The target was a DUF2173 family protein from Pseudomonadota, or possibly one domain of it. The site in question was a patch where a loop runs into a strand, with a helix alongside, and the binder was a 112-residue nanobody.

Target sequence: MSLKKILVLDGVMTVCRFRDDGVVMEAEGQLSPELMTRLAKFAQWYRRMVSGNTDLLSLFSQMRGWSPSQGWIVRGAETTVCSVGNTVCLVENADASLNQIMQALAEAAHE

Starting nanobody: EVQLVESGGGLVQAGGSLRLSCVASGIDLDDDALAWYRQPPGNERDWVATIADDEPNYADSVKGRFTVSRDNAKNTLYLQMNSLEPEDTATYYCWDQDYLIWGQGTLVTVSS

Residues are numbered sequentially along each chain, not by an antibody scheme. On the target, the loop held R19, V23 and V24, the strand ran from M25 to E28, and the helix presented P33, E34 and T37. All structures and binding effects here were computed from modelled interfaces, not measured. Each trial mutated the best design so far, called the parent sequence, and every mutation was in the nanobody.

The first trial was A33M/Q97G. In CDR1, A33 rested against the target's V23, while Q97 in CDR3 lay on V24 and hydrogen-bonded to its backbone. The pair was predicted to impair binding severely, and no reliable pose emerged. Glycine cannot supply a side-chain hydrogen bond, and methionine may have been too long for alanine's space; either could have been responsible.

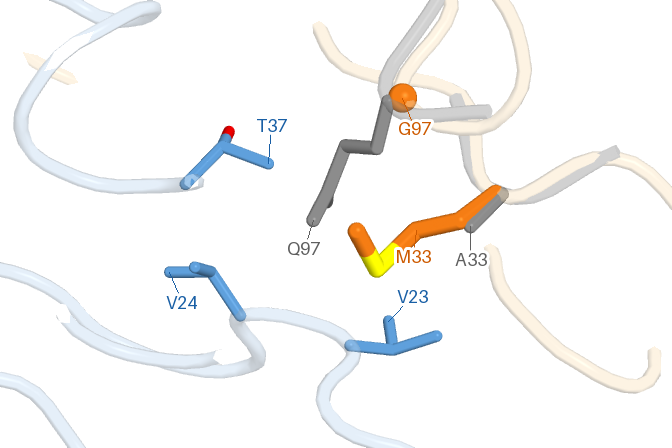
A33M/Q97G laid onto the parent's pose near target V23, V24 and T37, with old side chains in gray, new ones in orange and target residues in blue. The close-ups each come from a single predicted structure, whose polar contacts are dashed; the text counts only contacts that most of the models share.

Next came E55D/L100Q. E55 in CDR2 only grazed the target's M25, and L100 in CDR3 leaned on T37. Predicted binding was essentially unchanged, so the parent sequence stayed. D55 still grazed M25, while Q100 met E34 and hydrogen-bonded to T37. Q97 also reached T37, but the hydrogen bonds from T50 to target V24 and from W95 to T37 disappeared. Gains and losses may have cancelled.

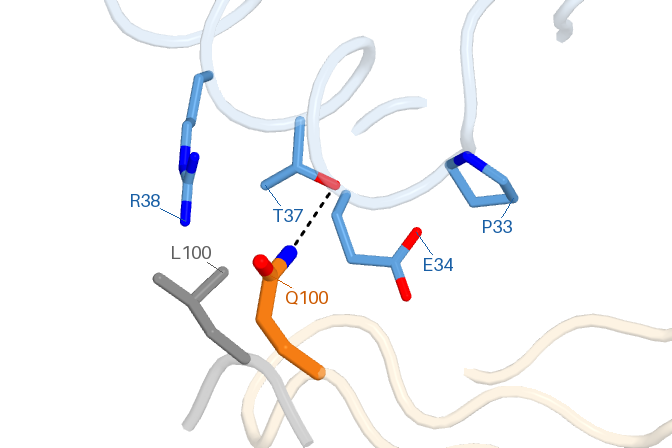
L100Q beside target P33, E34, T37 and R38.

T50P/N57K changed two CDR2 residues that lay against the target's M25. T50 hydrogen-bonded to the backbone of V24, and N57 to that of M25. The variant came out far behind in the prediction, without a dependable pose. Proline has no hydroxyl and constrains the chain, and lysine is much longer than asparagine, so both could have spoiled the fit along the target's backbone.

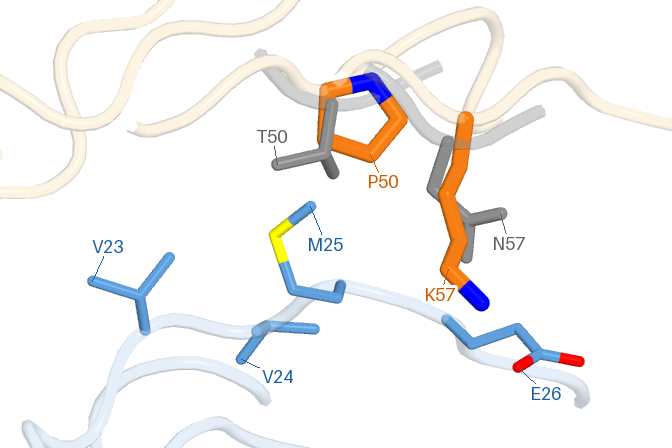
T50P/N57K with target V23, V24, M25 and E26.

W95Y/Q97W put new aromatic side chains into CDR3. W95 had covered the target's P33 and E34 and hydrogen-bonded to T37, while Q97 held V24. This was predicted to impair binding greatly, and the nanobody could not be placed with confidence. A smaller ring at 95 might cover the helix less well, and a bulky one at 97 might crowd the loop.

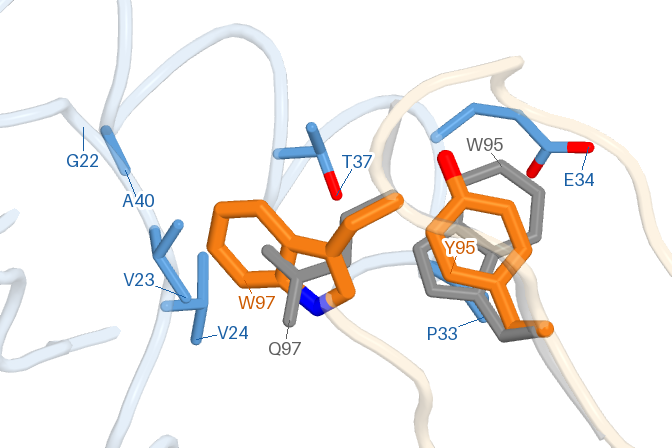
W95Y/Q97W laid onto the parent's pose, with target G22 to V24, P33, E34, T37 and A40.

T50Q stood alone, replacing the threonine that touched the target's M25 and bonded to the V24 backbone. It fell far behind in the prediction and gave no trustworthy pose. Glutamine can form hydrogen bonds too, so polarity was apparently not enough. The position probably needed its polar group on a short side chain.

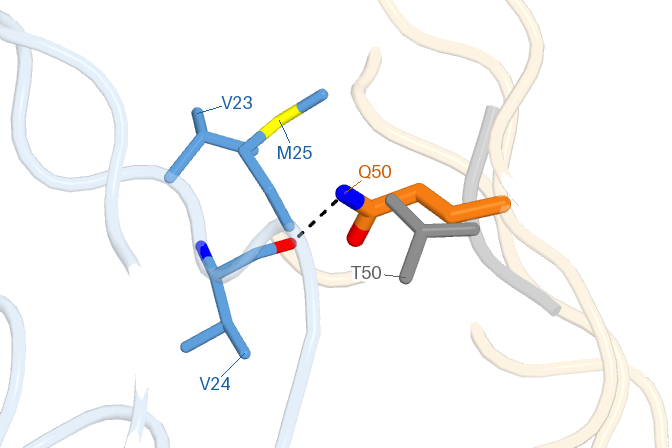
T50Q next to target V23, V24 and M25.

In D53P/Q97R/L100I, the outgoing residues were D53, which formed a salt bridge with the target's R19, Q97 on V24, and L100 on T37. The prediction put this variant far behind, with its placement uncertain. Proline removed the charge facing R19, and arginine brought extra length and positive charge to position 97, but the damage could not be assigned to any one mutation.

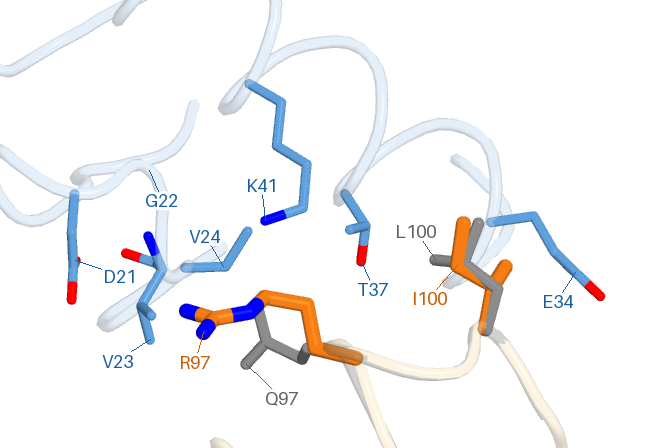
Q97R and L100I laid onto the parent's pose, with target D21 to V24, E34, T37 and K41.

W95D/Q97H revisited the tryptophan on the target's helix and the glutamine on its V24. The pair was predicted to impair binding sharply, and no convincing complex formed. Aspartate gave up a broad ring and would put negative charge near the target's E34, while histidine may not have reproduced glutamine's reach.

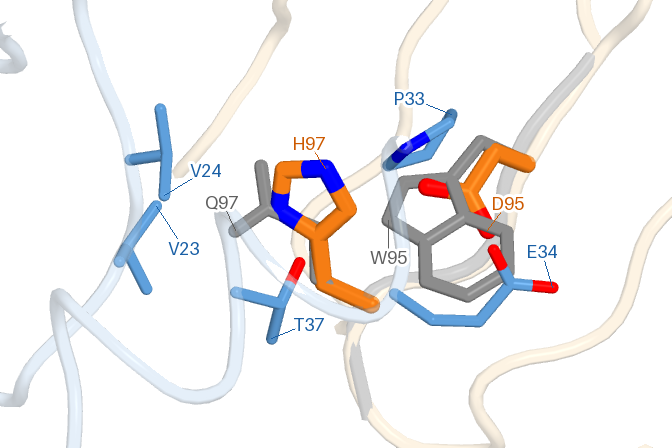
W95D/Q97H laid onto the parent's pose, with target V23, V24, P33, E34 and T37.

A52W/L100V enlarged a CDR2 alanine that just brushed the target's R19, V23 and M25, and shortened the leucine on T37. It came out far behind in the prediction, again without a settled pose. Light contact need not mean spare room: tryptophan may have been too large for the gap, although the valine's share was not tested separately.

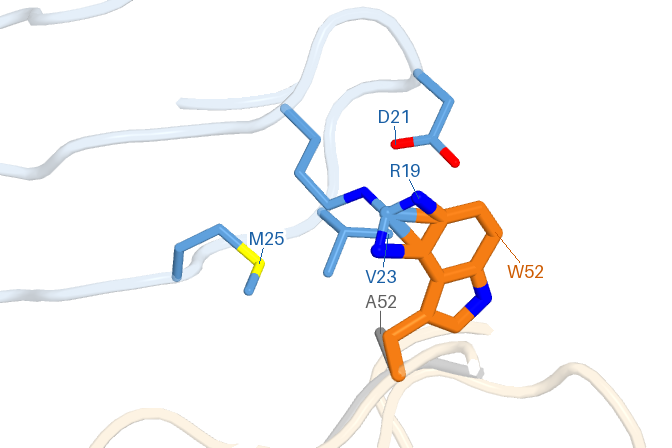
A52W among target R19, D21, V23 and M25.

E55D/N57S shortened two CDR2 side chains by the target's M25. E55 had hardly touched it, whereas N57 pressed against it and bonded to its backbone. This was predicted to improve binding, and it became the parent sequence. S57 kept both of asparagine's interactions, and D55 remained peripheral. T50 switched its hydrogen bond from the V24 backbone to that of M25, Q97 picked up V23, and W95 lost its bond to T37. A smaller residue at 57 may have let CDR2 sit better on the strand, though neither mutation was tried alone.

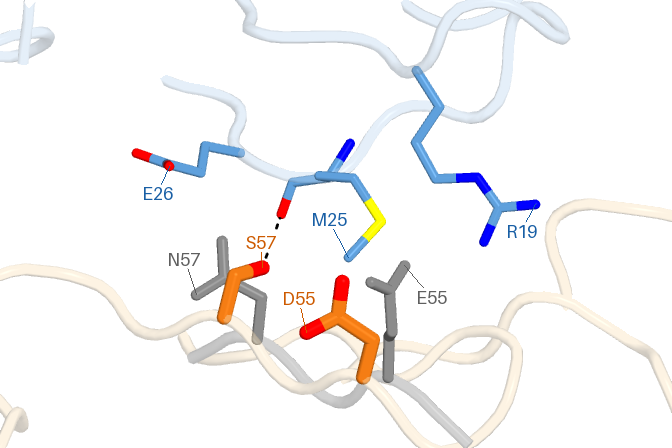
E55D/N57S with target R19, M25 and E26.

D31N/L100F paired a CDR1 residue that had no lasting target contact with the leucine on T37. It finished about level in the prediction and was not kept. N31 stayed clear of the target, while F100 lay against both E34 and T37. The broader contact brought no evident benefit, suggesting that position 100 was a permissive spot.

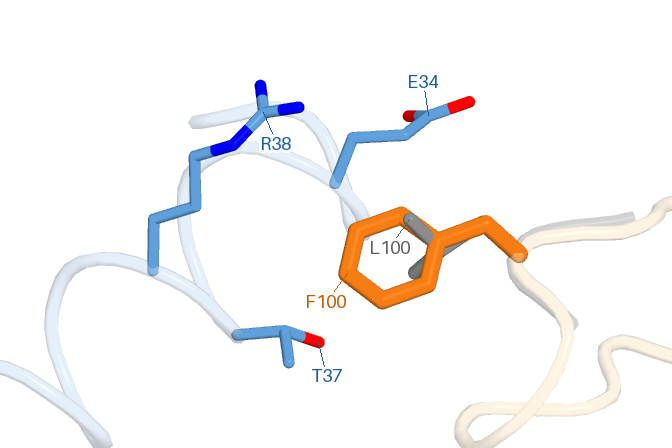
L100F beside target E34, T37 and R38.

P56T replaced a CDR2 proline that made no steady contact with the target. The variant came out ahead in the prediction and took over as the parent sequence. T56 itself only skimmed the target's M25, but its neighbors gained: the backbone of A52 hydrogen-bonded to target R19, and D55 formed a salt bridge with the same arginine. Removing proline's constraint probably let the loop settle around R19.

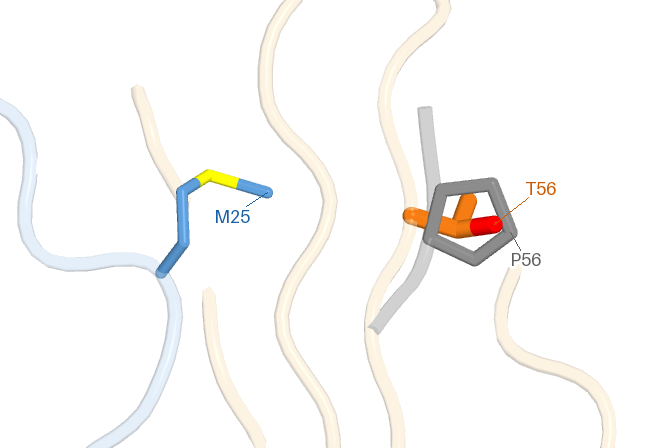
P56T near target M25.

In D30K/S57A/Y99T, only S57 had a consistent hold on the target, lying against M25 and bonding to its backbone. The combination was predicted to improve binding and was carried forward. A57 gave up the hydrogen bond but nestled against M25 and E26, and D55 now rested on M25 too. K30 and T99 made no steady contacts. Meanwhile, W47 lost touch with target M25, Q97 with V23, and L100 with T37. These shifts do not clearly explain the gain, but they suggest that the hydrogen bond at 57 was dispensable.

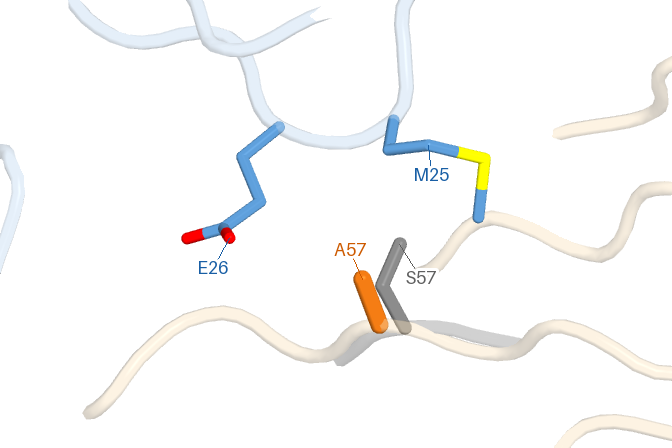
S57A against target M25 and E26.

W95L/L100S trimmed two side chains facing the target's helix, where W95 covered P33 and E34, and L100 now sat on E34. This was predicted to impair binding. L95 scarcely reached P33, and S100 scarcely reached E34. W47 regained M25, but A57 lost E26 and Q97 lost T37. Thinner coverage of the helix was the likely cost, perhaps mostly from the tryptophan, since position 100 had tolerated other changes.

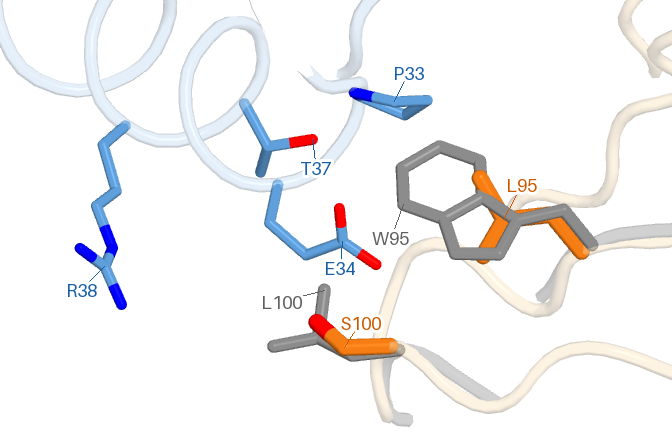
W95L/L100S facing target P33, E34, T37 and R38.

T50Q/Q97L/L100F touched strand, loop and helix contacts together. T50 bonded to the target's M25 backbone, Q97 bonded to the V24 backbone and lay on V24 and T37, and L100 met E34. The variant landed far behind in the prediction, with no credible pose. T50Q had been enough for that in an earlier parent, so the result said little about leucine at 97.

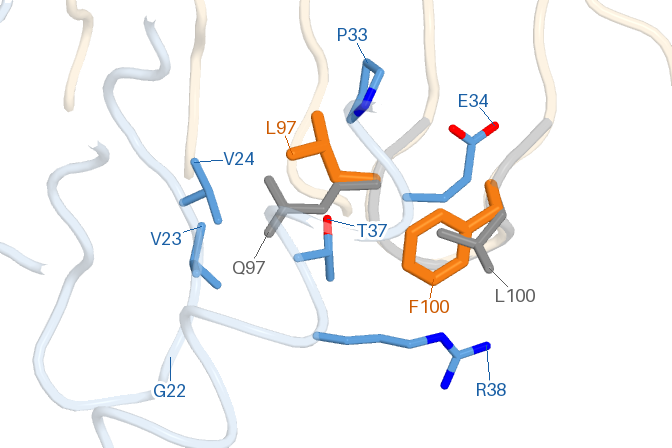
Q97L and L100F laid onto the parent's pose, with target G22 to V24, P33, E34, T37 and R38.

T50L/D53W swapped two polar CDR2 residues for hydrophobic ones. T50 had bonded to the target's M25 backbone, and D53 had paired with R19. The change was predicted to impair binding heavily, and the pose was left unresolved. Neither replacement could keep the original polar interaction, and both added bulk.

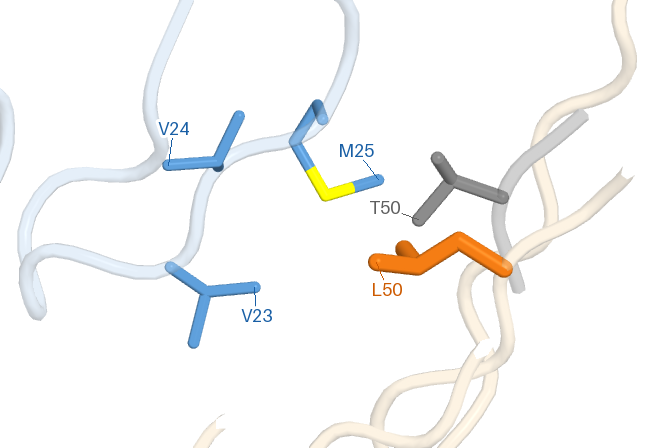
T50L next to target V23, V24 and M25.

D53N removed the charge from that salt bridge with the target's R19 while keeping the side chain's shape. Predicted binding hardly moved, and the parent sequence was retained. N53 hydrogen-bonded to R19 instead. A neutral partner seemed sufficient, possibly because the nanobody's D55 still offered the arginine a negative charge.

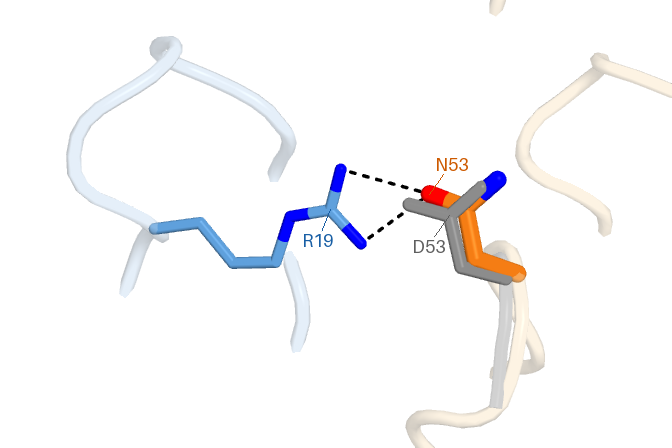
D53N facing target R19.

T50I kept the branched shape of the threonine that lay on the target's M25 and bonded to its backbone, but replaced the hydroxyl with an ethyl group. It came out far behind in the prediction. I50 still touched M25, but the hydrogen bond was gone, and W47 lost contact with target A27, D55 with M25, and A57 with E26. The missing hydroxyl and added bulk probably loosened the fit along the whole strand.

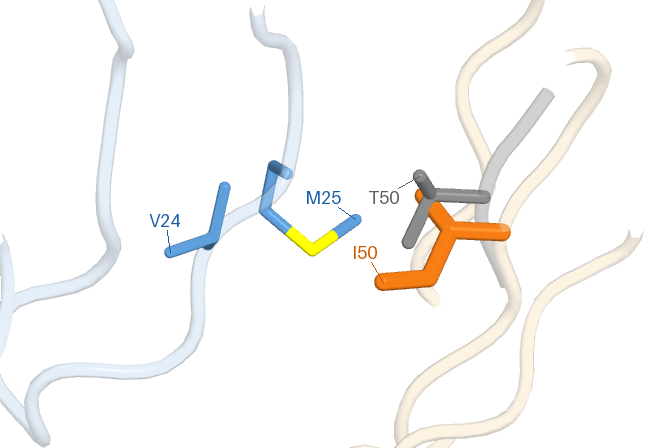
T50I against target V24 and M25.

The best design overall was therefore the one produced by D30K/S57A/Y99T. Relative to the start it carried D30K/E55D/P56T/N57A/Y99T, and it came out far ahead in the prediction, with a confidently modelled interface.

Final nanobody: EVQLVESGGGLVQAGGSLRLSCVASGIDLKDDALAWYRQPPGNERDWVATIADDDTAYADSVKGRFTVSRDNAKNTLYLQMNSLEPEDTATYYCWDQDTLIWGQGTLVTVSS

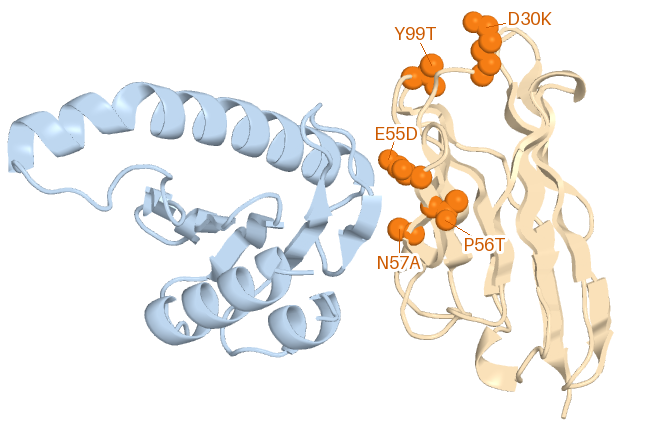
The final complex, with the target in pale blue, the nanobody in pale orange and the side chains that differ from the start as orange spheres.

Along this target's strand, the predictions favored a close fit from small side chains. Nanobody T50, hydrogen-bonded to the target's M25 backbone, was the clearest requirement, since both a longer polar residue and a similarly branched hydrophobic one fared badly on their own. Alanine or serine suited position 57, with framework W47 lying on target E26 and A27. Around the target's R19, the predictions favored polar partners: aspartate or asparagine at 53, aspartate at 55 and the backbone of A52, helped by threonine in place of proline at 56.

On the target's helix, the favored arrangement had aromatic side chains over P33, from nanobody W95 and framework Y37 and W102, with Q97 spanning target V24 and T37. Every variant that changed W95 or Q97 fell behind, although each carried other mutations too. Position 100 was more forgiving, accommodating glutamine or phenylalanine without evident gain. The predictions argued against enlarging position 50 or removing its hydroxyl and, less conclusively, against adding bulk at 33 or 52, shrinking W95, or giving up Q97's hydrogen bond to the target's backbone.